Biochemist: The target is an IrrE N-terminal-like domain-containing protein, with this sequence: MRKIISSTELTLAQKNLSNHVLLEASNIASRVGFDWRPTDDAPNTYKALKTAFEVSTRTKAPLPVSNENSSRVVFINEEGNYAYRFLHDMGHVEMGLGFNSPDEFELARRLMCRLERAGYGPETLEWQLYQADAIGQVMHYAITKSYVGDQLQFALDCAYHGLDCGIFLEIERQR

The starting design is a 63-residue minibinder: SKGKYSNEKLRREVLREIISIIENLDDLEDKVVLAVALINILLGKFNDEQIDAALEKARRLAA

Folding the sequences together gives this model.
């Protein structure tokens, strides 16, 4: 049985996750020559994302990333969440992974692998929160065709009870 | 050490089929049971026999 997660433990895990995704996103940005800009008008199809990627590659203008649902997240703040969205979207276009469930799971697997290589294994709160974001949300969508509402609460449910129970709790919450 | 599902193409085909079945089932409990199996396959936790069993169960539920 998992012990109660203190606010101090949660804050530390959110900081560590934010530092991880900021580093990963910054390394990509340095390599490709453009960074990211949060917007409420970000690409929401693979075709639109690929077009935006081509524009940014040509002009070095920042890649637009979604600013939606960024206040209650597994990261310490919205800047960490924007960095994660850049990391994620660049994964799609650079690896040729579309917005279908199998490709989302493959991208999620790669993101989890990189977190583990950074030193955060399955026993850590960082891993358990990140798994909920990277894998759990994709699984929830595959099951329900709906997005998770409160991303932080969903991630905490998954950390406490595992992905299966976290998904059940989110589905019940949305009834 | 190398088995049937070390073939990446075959492994991706299994994942794709199970995901498709999950998306098209009506029963929530069945969806979540298959989702747990899918996660274990995705993360490399299942051996070949467990992957075959998961696929067989998914197909039976889809019938």
């Amino acid at each position: 049985m998992r012990k109660i997660i203190s606010s101090t433990e949660l804050t530390l895990a959110q900081k560590n996750l934010s530092n991880h995704v900021l580093l990963e996103a910054s390394n990509i940005a340095s390599r490709v020559g453009f960074d990211w800009r949060p917007t409420d008008d970000a690409p929401n199809t693979y075709k639109a994302l690929k077009t935006a990627f081509e524009v940014s590659t040509r002009t070095k203008a920042p890649l637009p990333v979604s600013n939606e649902n960024s206040s209650r997240v597994v990261f310490i703040n919205e800047e960490g969440n924007y960095a994660y969205r850049f990391l994620h979207d660049m994964g799609h276009v650079e690896m040729g992974l579309g917005f279908n469930s199998p490709d989302e799971f493959e991208l999620a697997r790669r993101l989890m692998c990189r977190l583990e290589r950074a030193g955060y294994g399955p026993e850590t709160l960082e891993w358990q929160l990140y798994q909920a974001d990277a894998i759990g949300q994709v699984m929830h969508y595959a099951i329900t065709k709906s997005y998770v509402g409160d991303q932080l609460q969903f991630a905490l449910d998954c950390a406490y009870h595992g992905l299966d129970c976290g998904i059940f709790l989110e589905i019940e919450r949305q009834r | 050490s190398k088995g049937k599902y070390s073939n990446e193409k075959l492994r991706r085909e299994v994942l794709r089929e199970i995901i498709s079945i999950i998306e098209n089932l009506d029963d929530l409990e069945d969806k979540v049971v298959l989702a747990v199996a899918l996660i274990n396959i995705l993360l490399g936790k299942f051996n070949d026999e467990q992957i075959d069993a998961a696929l067989e169960k998914a197909r039976r539920l889809a019938a």

Where does it sit?

Structural biologist: Against a mostly helical surface. Residues numbered above 100 here are the target's, and lower numbers are the binder's. Binder helix 1 lies along Ser101, Pro102 and Phe105 and reaches Ala142, Ile143 and Lys145. Helix 2 covers a largely hydrophobic stretch including Met139, Leu163 and Phe168. All structures and binding outcomes here are computed, with none measured.

Biochemist: What does Glu23→Asp/Leu42→Thr do?

Structural biologist: It ranks worse than the start. Glu23, in helix 1, hydrogen-bonds to Ser101 and forms a salt bridge with Lys145, while Leu42, in helix 2, rests against Phe105 and Arg109. Both side chains get shorter, but the variant has no reliable placement, so neither can be singled out.

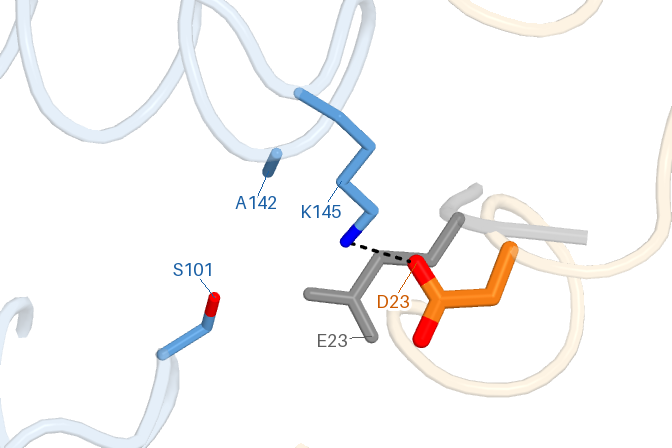
Glu23→Asp near Ser101, Ala142 and Lys145, with the old side chain gray, the new one orange and target residues blue. Each close-up shows one of several predicted models, with close polar atoms joined by dashes; some don't hold up in repeat predictions, and the text doesn't count them.

Biochemist: And Glu23→Asp/Lys31→Leu?

Structural biologist: This underperforms in silico, again without a dependable pose. Lys31, in helix 2, touches Ile143 and hydrogen-bonds to its backbone, which leucine's side chain cannot do. The shared Asp23 is a suspect, though it never appears alone.

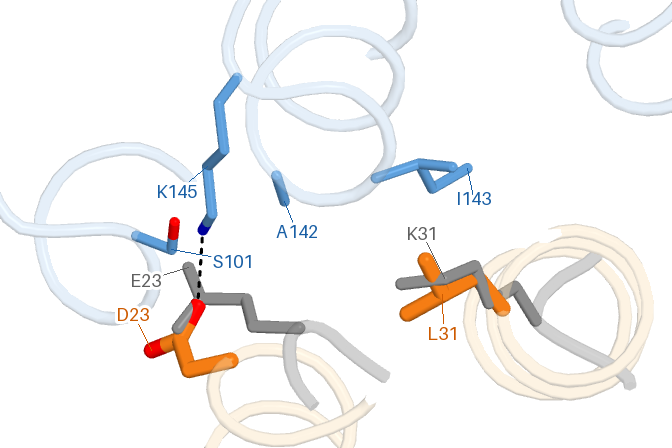
Glu23→Asp/Lys31→Leu with target Ser101, Ala142, Ile143 and Lys145.

Biochemist: What about Glu23→Arg?

Structural biologist: It is expected to be a weaker binder. A positive charge replaces the partner of Lys145, so repulsion is plausible, but the docking is too uncertain to show it.

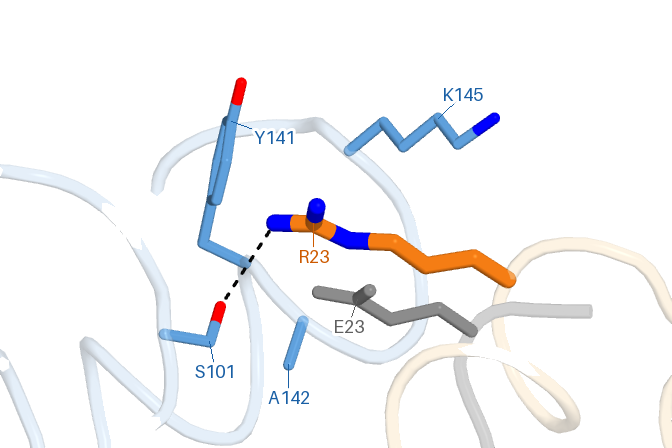
Glu23→Arg beside target Ser101, Ala142 and Lys145.

Biochemist: How does Glu29→Leu fare?

Structural biologist: It ranks worse. Glu29, in helix 2, only grazes Phe168, and the variant finds no convincing position. So slight a contact doesn't explain the loss.

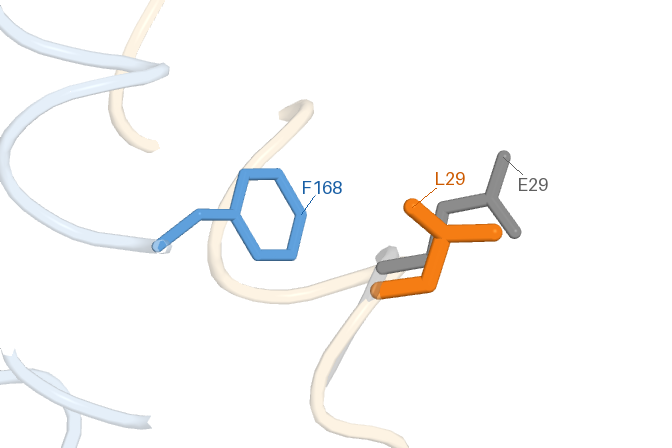
Glu29→Leu near target Phe168.

Biochemist: And Leu28→Met/Leu38→Val, both in helix 2?

Structural biologist: The ranking is about level, so the start remains the working design. Residue 28 trades Phe168 and Ile171 for Ile143, and the smaller Val38 keeps Met139 but loses Phe105. This hydrophobic surface seems to allow some rearrangement.

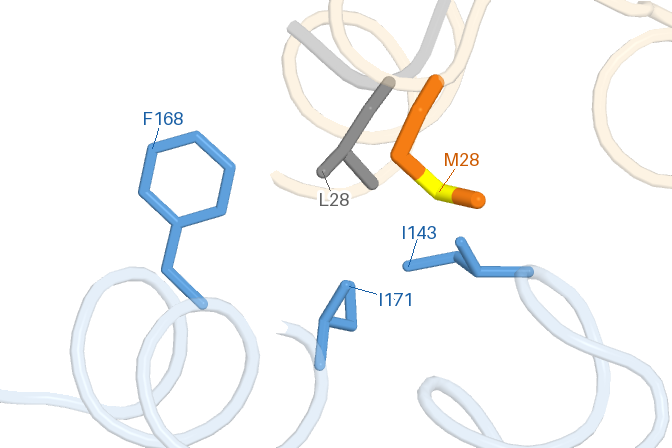
Leu28→Met with target Ile143, Phe168 and Ile171.

Biochemist: What happens with Val32→Lys?

Structural biologist: It outperforms the start by a wide margin in silico and becomes the working design. Val32, in helix 2, touches Asp164 and Phe168, whereas lysine keeps only Phe168. Over in helix 1, Glu8 gains a salt bridge with Arg109 and Arg12 one with Glu106, although a few helix 2 contacts lapse. Lysine may suit this acid-flanked patch and reseat the binder, but its own contacts don't explain so large a gain.

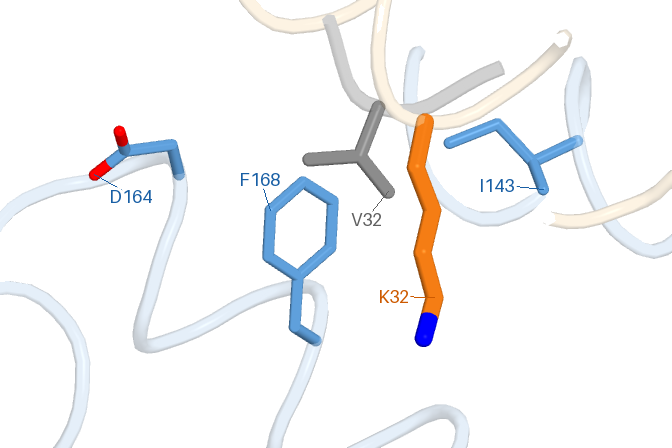
Val32→Lys with target Ile143, Asp164 and Phe168.

Biochemist: With Lys32 in place, what does Ile19→Tyr do?

Structural biologist: It ranks far worse. Ile19, in helix 1, nestles against Ser101, Pro102 and Phe105. Tyrosine keeps these and adds Ala142, while Leu28 loses Ile171. I infer that a ring fits here less well than a branched aliphatic chain.

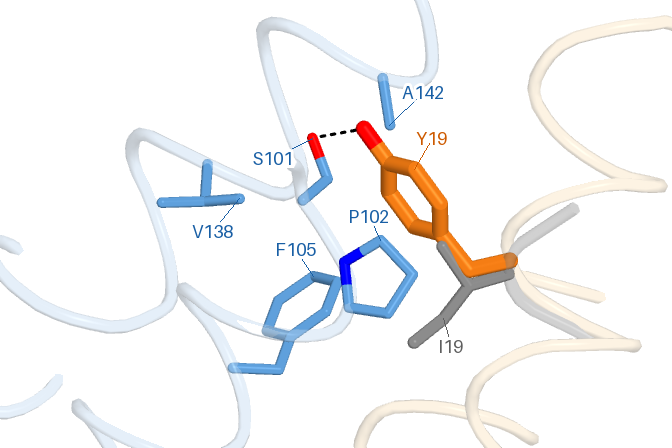
Ile19→Tyr among target Ser101, Pro102, Phe105 and Ala142.

Biochemist: And Glu23→Leu?

Structural biologist: We expect a much weaker binder. Leucine touches Ser101 and Ala142 and makes a backbone hydrogen bond to Lys145, but the Ser101 hydrogen bond and the salt bridge are gone. A greasy side chain may be unwelcome at this polar edge.

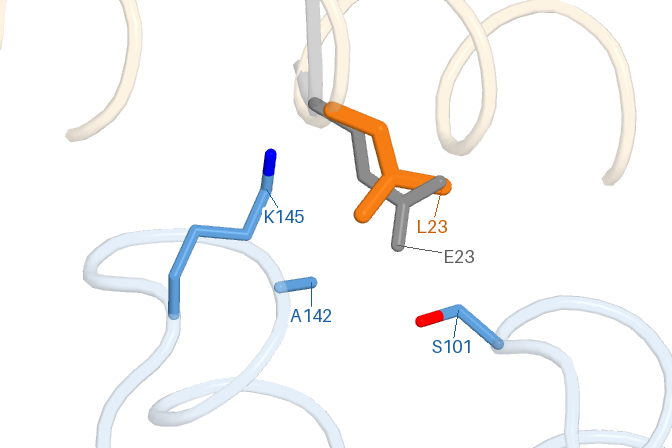
Glu23→Leu beside target Ser101, Ala142 and Lys145.

Biochemist: What about Leu28→Val?

Structural biologist: It ranks much the same. Valine only brushes Ile171, which leucine contacts fully, but Lys32 now reaches that residue and may compensate.

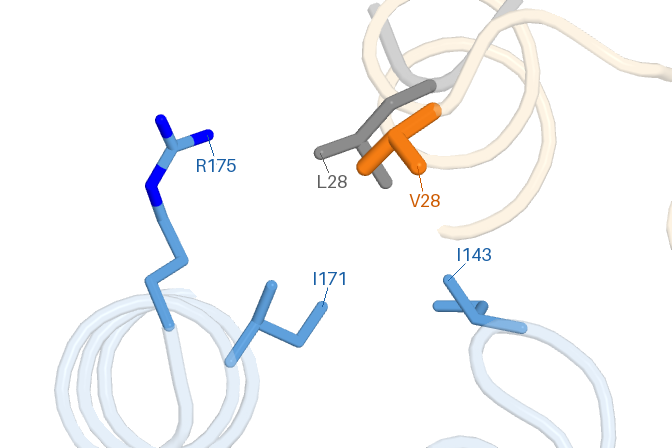
Leu28→Val with target Ile143, Ile171 and Arg175.

Biochemist: And Leu28→Ile?

Structural biologist: Again there is no real change in rank. Isoleucine leaves Ile171 to Lys32 and skims Ile143, suggesting that the exact hydrophobic shape at 28 matters little. Leucine stays.

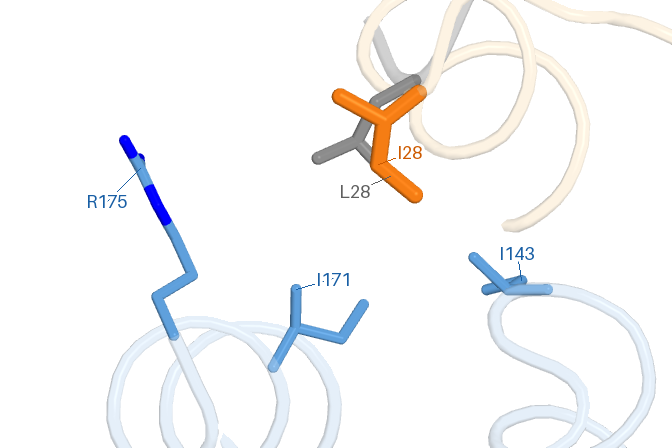
Leu28→Ile with target Ile143, Ile171 and Arg175.

Biochemist: How does Ile19→His/Ile39→Met do?

Structural biologist: It underperforms badly in silico. His19 gains a hydrogen bond to Ser101 and touches Ala142, but loses Phe105. Met39, in helix 2, adds Met139 and Ile167 to isoleucine's Leu163 and Asp164, so extra contacts are no guarantee. The tyrosine result casts suspicion on the ring at 19, though either substitution could be responsible.

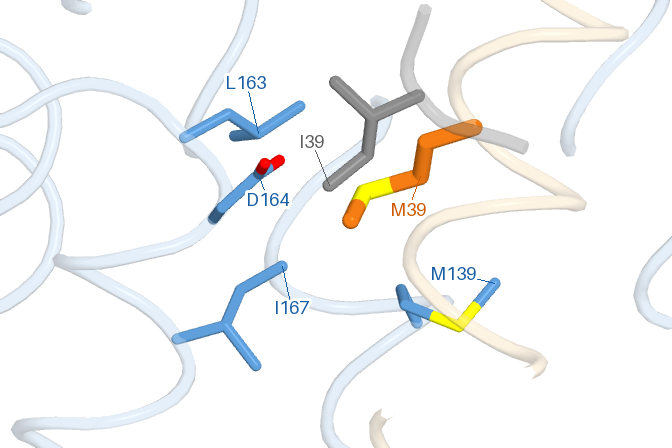
Ile39→Met with target Met139, Leu163, Asp164 and Ile167.

Biochemist: What does Ile22→Asp do?

Structural biologist: It ranks far below the working design. Ile22, in helix 1, leans on Ile143, whereas aspartate makes just a glancing contact with Ala142. Glu23 also loses Ala142, and Leu38 loses Phe105. A short, charged group probably serves this nonpolar patch poorly.

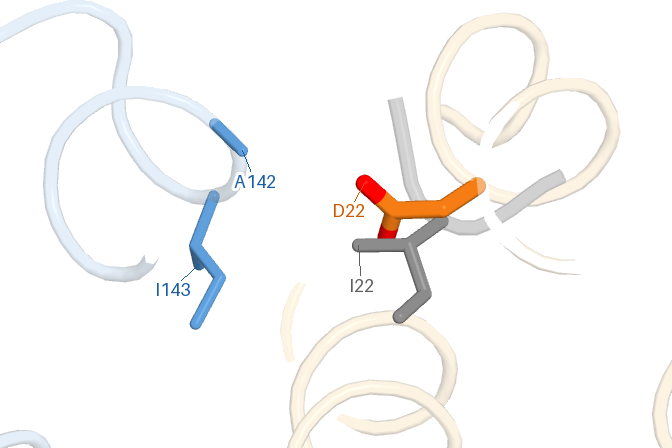
Ile22→Asp near target Ala142 and Ile143.

Biochemist: And Arg12→Gln/Lys31→Ser?

Structural biologist: This is expected to be a stronger binder, and it becomes the working design. Arg12, in helix 1, pairs with Glu106 but sits near the like-charged Arg110. Neutral glutamine gives up both and lightly meets Glu106 and Arg109. Ser31 still touches Ile143, without the backbone hydrogen bond. Meanwhile Leu15 settles against Phe105 and Arg109, and Arg16 hydrogen-bonds to the Pro102 backbone, though Glu23 loses its salt bridge. Helix 1 may sit better, but the credit belongs to the pair.

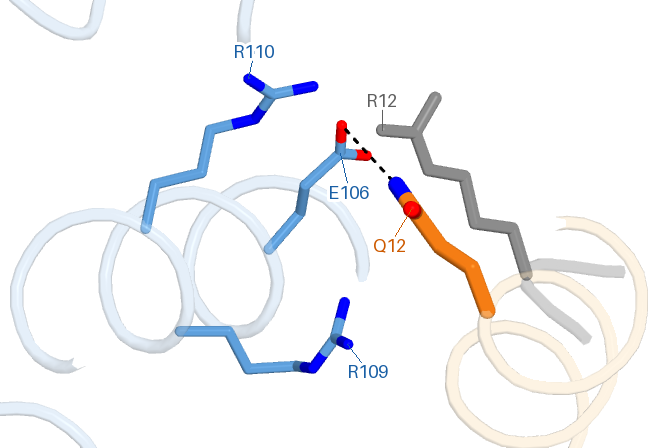
Arg12→Gln with target Glu106, Arg109 and Arg110.

Biochemist: From there, what about Leu42→Ala/Leu43→Glu?

Structural biologist: The ranking holds about steady, and the pair isn't kept. Of Phe105, Arg109 and Ile135, residue 42 retains only Phe105. Its helix 2 neighbour swaps contact with Trp127 for a hydrogen bond to Gln131. This end seems to accept polar contacts in place of hydrophobic ones.

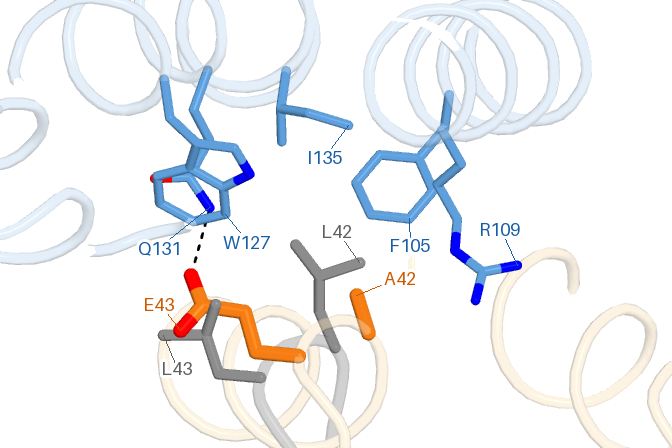
Leu42→Ala/Leu43→Glu with target Phe105, Arg109, Trp127, Gln131 and Ile135.

Biochemist: And Glu23→Val/Val36→Asn?

Structural biologist: It underperforms in silico. Val23 touches Ser101, Ala142 and Lys145 but loses the Ser101 hydrogen bond. Asn36, in helix 2, exchanges Phe168 for a hydrogen bond to Asp164. Lys32 also loses Ile171 and the salt bridge it makes with Glu172 in the working design. The result echoes leucine at 23, but Asn36 may contribute.

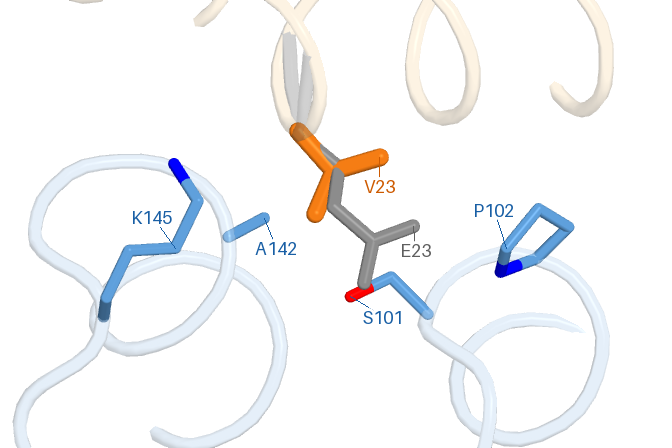
Glu23→Val near target Ser101, Ala142 and Lys145.

Biochemist: How about Glu23→Gly/Leu42→Ile?

Structural biologist: It ranks about equally, so the working design stands. Gly23 keeps just the backbone hydrogen bond to Lys145, and Ile42 just Phe105. The Ser101 hydrogen bond therefore looks dispensable here. An ill-suited side chain at 23 may cost more than having none.

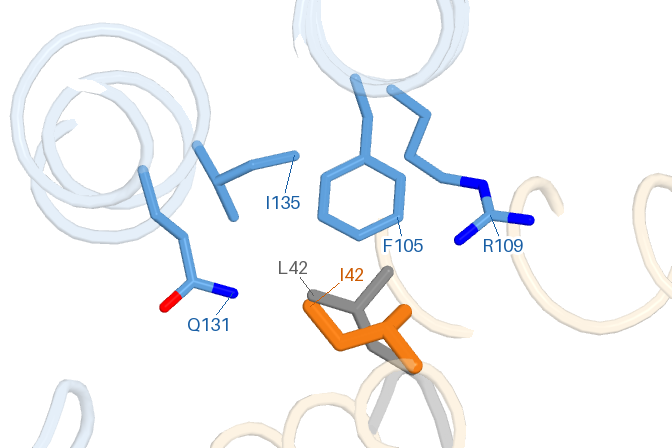
Leu42→Ile with target Phe105, Arg109, Gln131 and Ile135.

Biochemist: What does Leu15→Gln/Arg16→Met do in helix 1?

Structural biologist: A weaker binder is expected. Gln15 keeps Phe105 but loses Arg109. Met16 still touches Pro102, but cannot reproduce arginine's hydrogen bond to that backbone or its salt bridges with Asp103 and Glu106. The salt bridges from Glu8 and Lys32 go too. Losing a positive charge beside two acids is a plausible cause, though it isn't isolated.

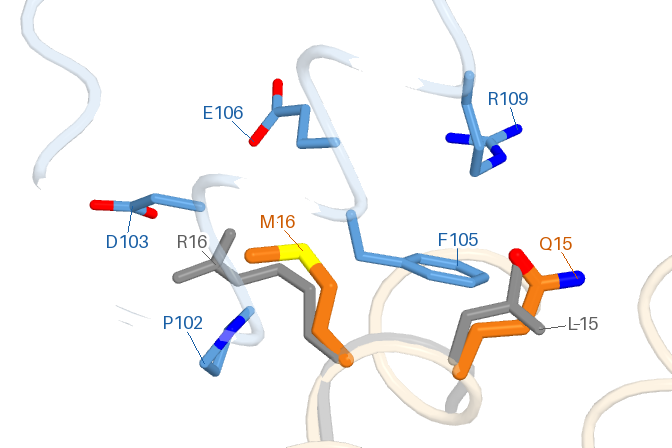
Arg16→Met/Leu15→Gln with target Pro102, Asp103, Phe105, Glu106 and Arg109.

Biochemist: And Leu28→Arg/Ala35→Thr?

Structural biologist: It ranks much worse, and no trustworthy complex emerges. Leu28 lies against Ile171, and Ala35, also in helix 2, sits just within reach of Met139 and Ile143. Arginine might be repelled by nearby Arg175, or threonine might crowd the interface, but these remain guesses.

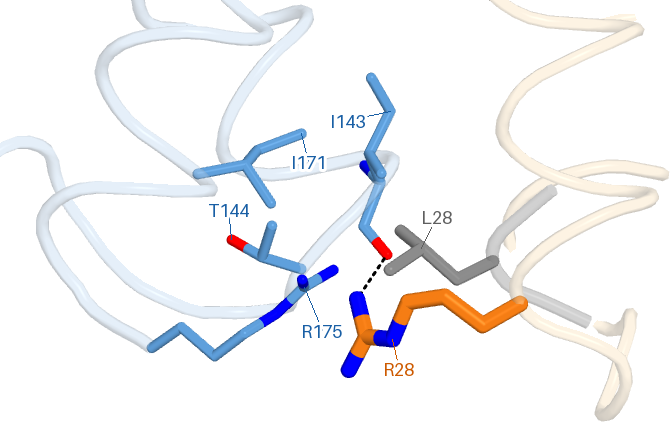
Leu28→Arg near target Ile143, Ile171 and Arg175.

Biochemist: What about Glu13→Asp/Leu42→Asn?

Structural biologist: It performs comparably in silico and isn't carried forward. Residue 13, in helix 1, has no lasting target contact either way. Asn42 loses Ile135 but keeps Phe105 and Arg109, adding a hydrogen bond to the latter, which may offset the loss.

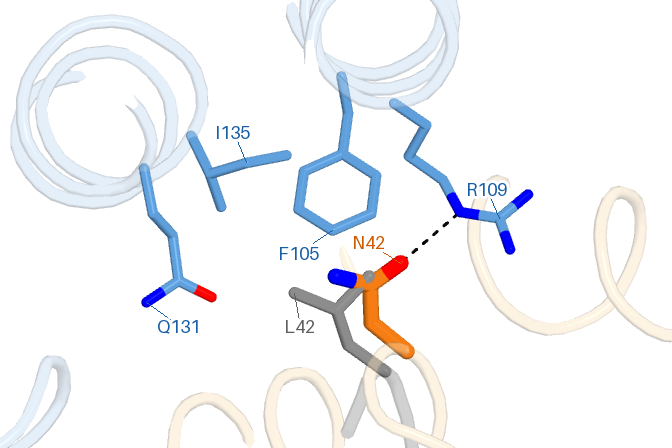
Leu42→Asn with target Phe105, Arg109, Gln131 and Ile135.

Biochemist: Which design comes out best overall?

Structural biologist: The one carrying Arg12→Gln/Lys31→Ser/Val32→Lys. It ranks far better than the start, and its interface is predicted with confidence. Its sequence is: SKGKYSNEKLRQEVLREIISIIENLDDLEDSKVLAVALINILLGKFNDEQIDAALEKARRLAA

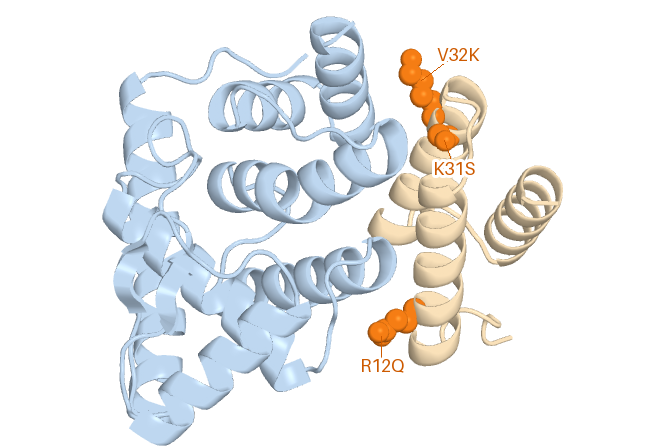
The whole final complex, with the target pale blue, the binder pale orange and side chains that differ from the start as orange spheres.

Biochemist: So what does this target want from a binder?

Structural biologist: The predictions favor a hydrophobic centre with matched charges around it. Ile19 and Ile22 cover Pro102, Phe105, Ala142 and Ile143, supported by Leu15, while Val36, Leu38 and Ile39 extend the contact over Phe168, Met139 and Leu163. Lysine at 32 gives the clearest single gain, and in the final model it lies along Phe168 and Ile171 and pairs with Glu172. Arg16 meets Asp103 and Glu106, and Glu8 meets Arg109. Neutral Gln12 and small Ser31 are favored together.

There is latitude at 28 among hydrophobic residues, and at 42 and 43 for smaller or polar ones. Position 23 is best left as glutamate, though glycine is tolerated alongside Ile42. The predictions argue against a ring at 19, aspartate at 22, arginine or leucine at 23, and leucine at 29. More tentatively, since they come only in pairs, they disfavor aspartate or valine at 23, losing Arg16, and combining Arg28 with Thr35.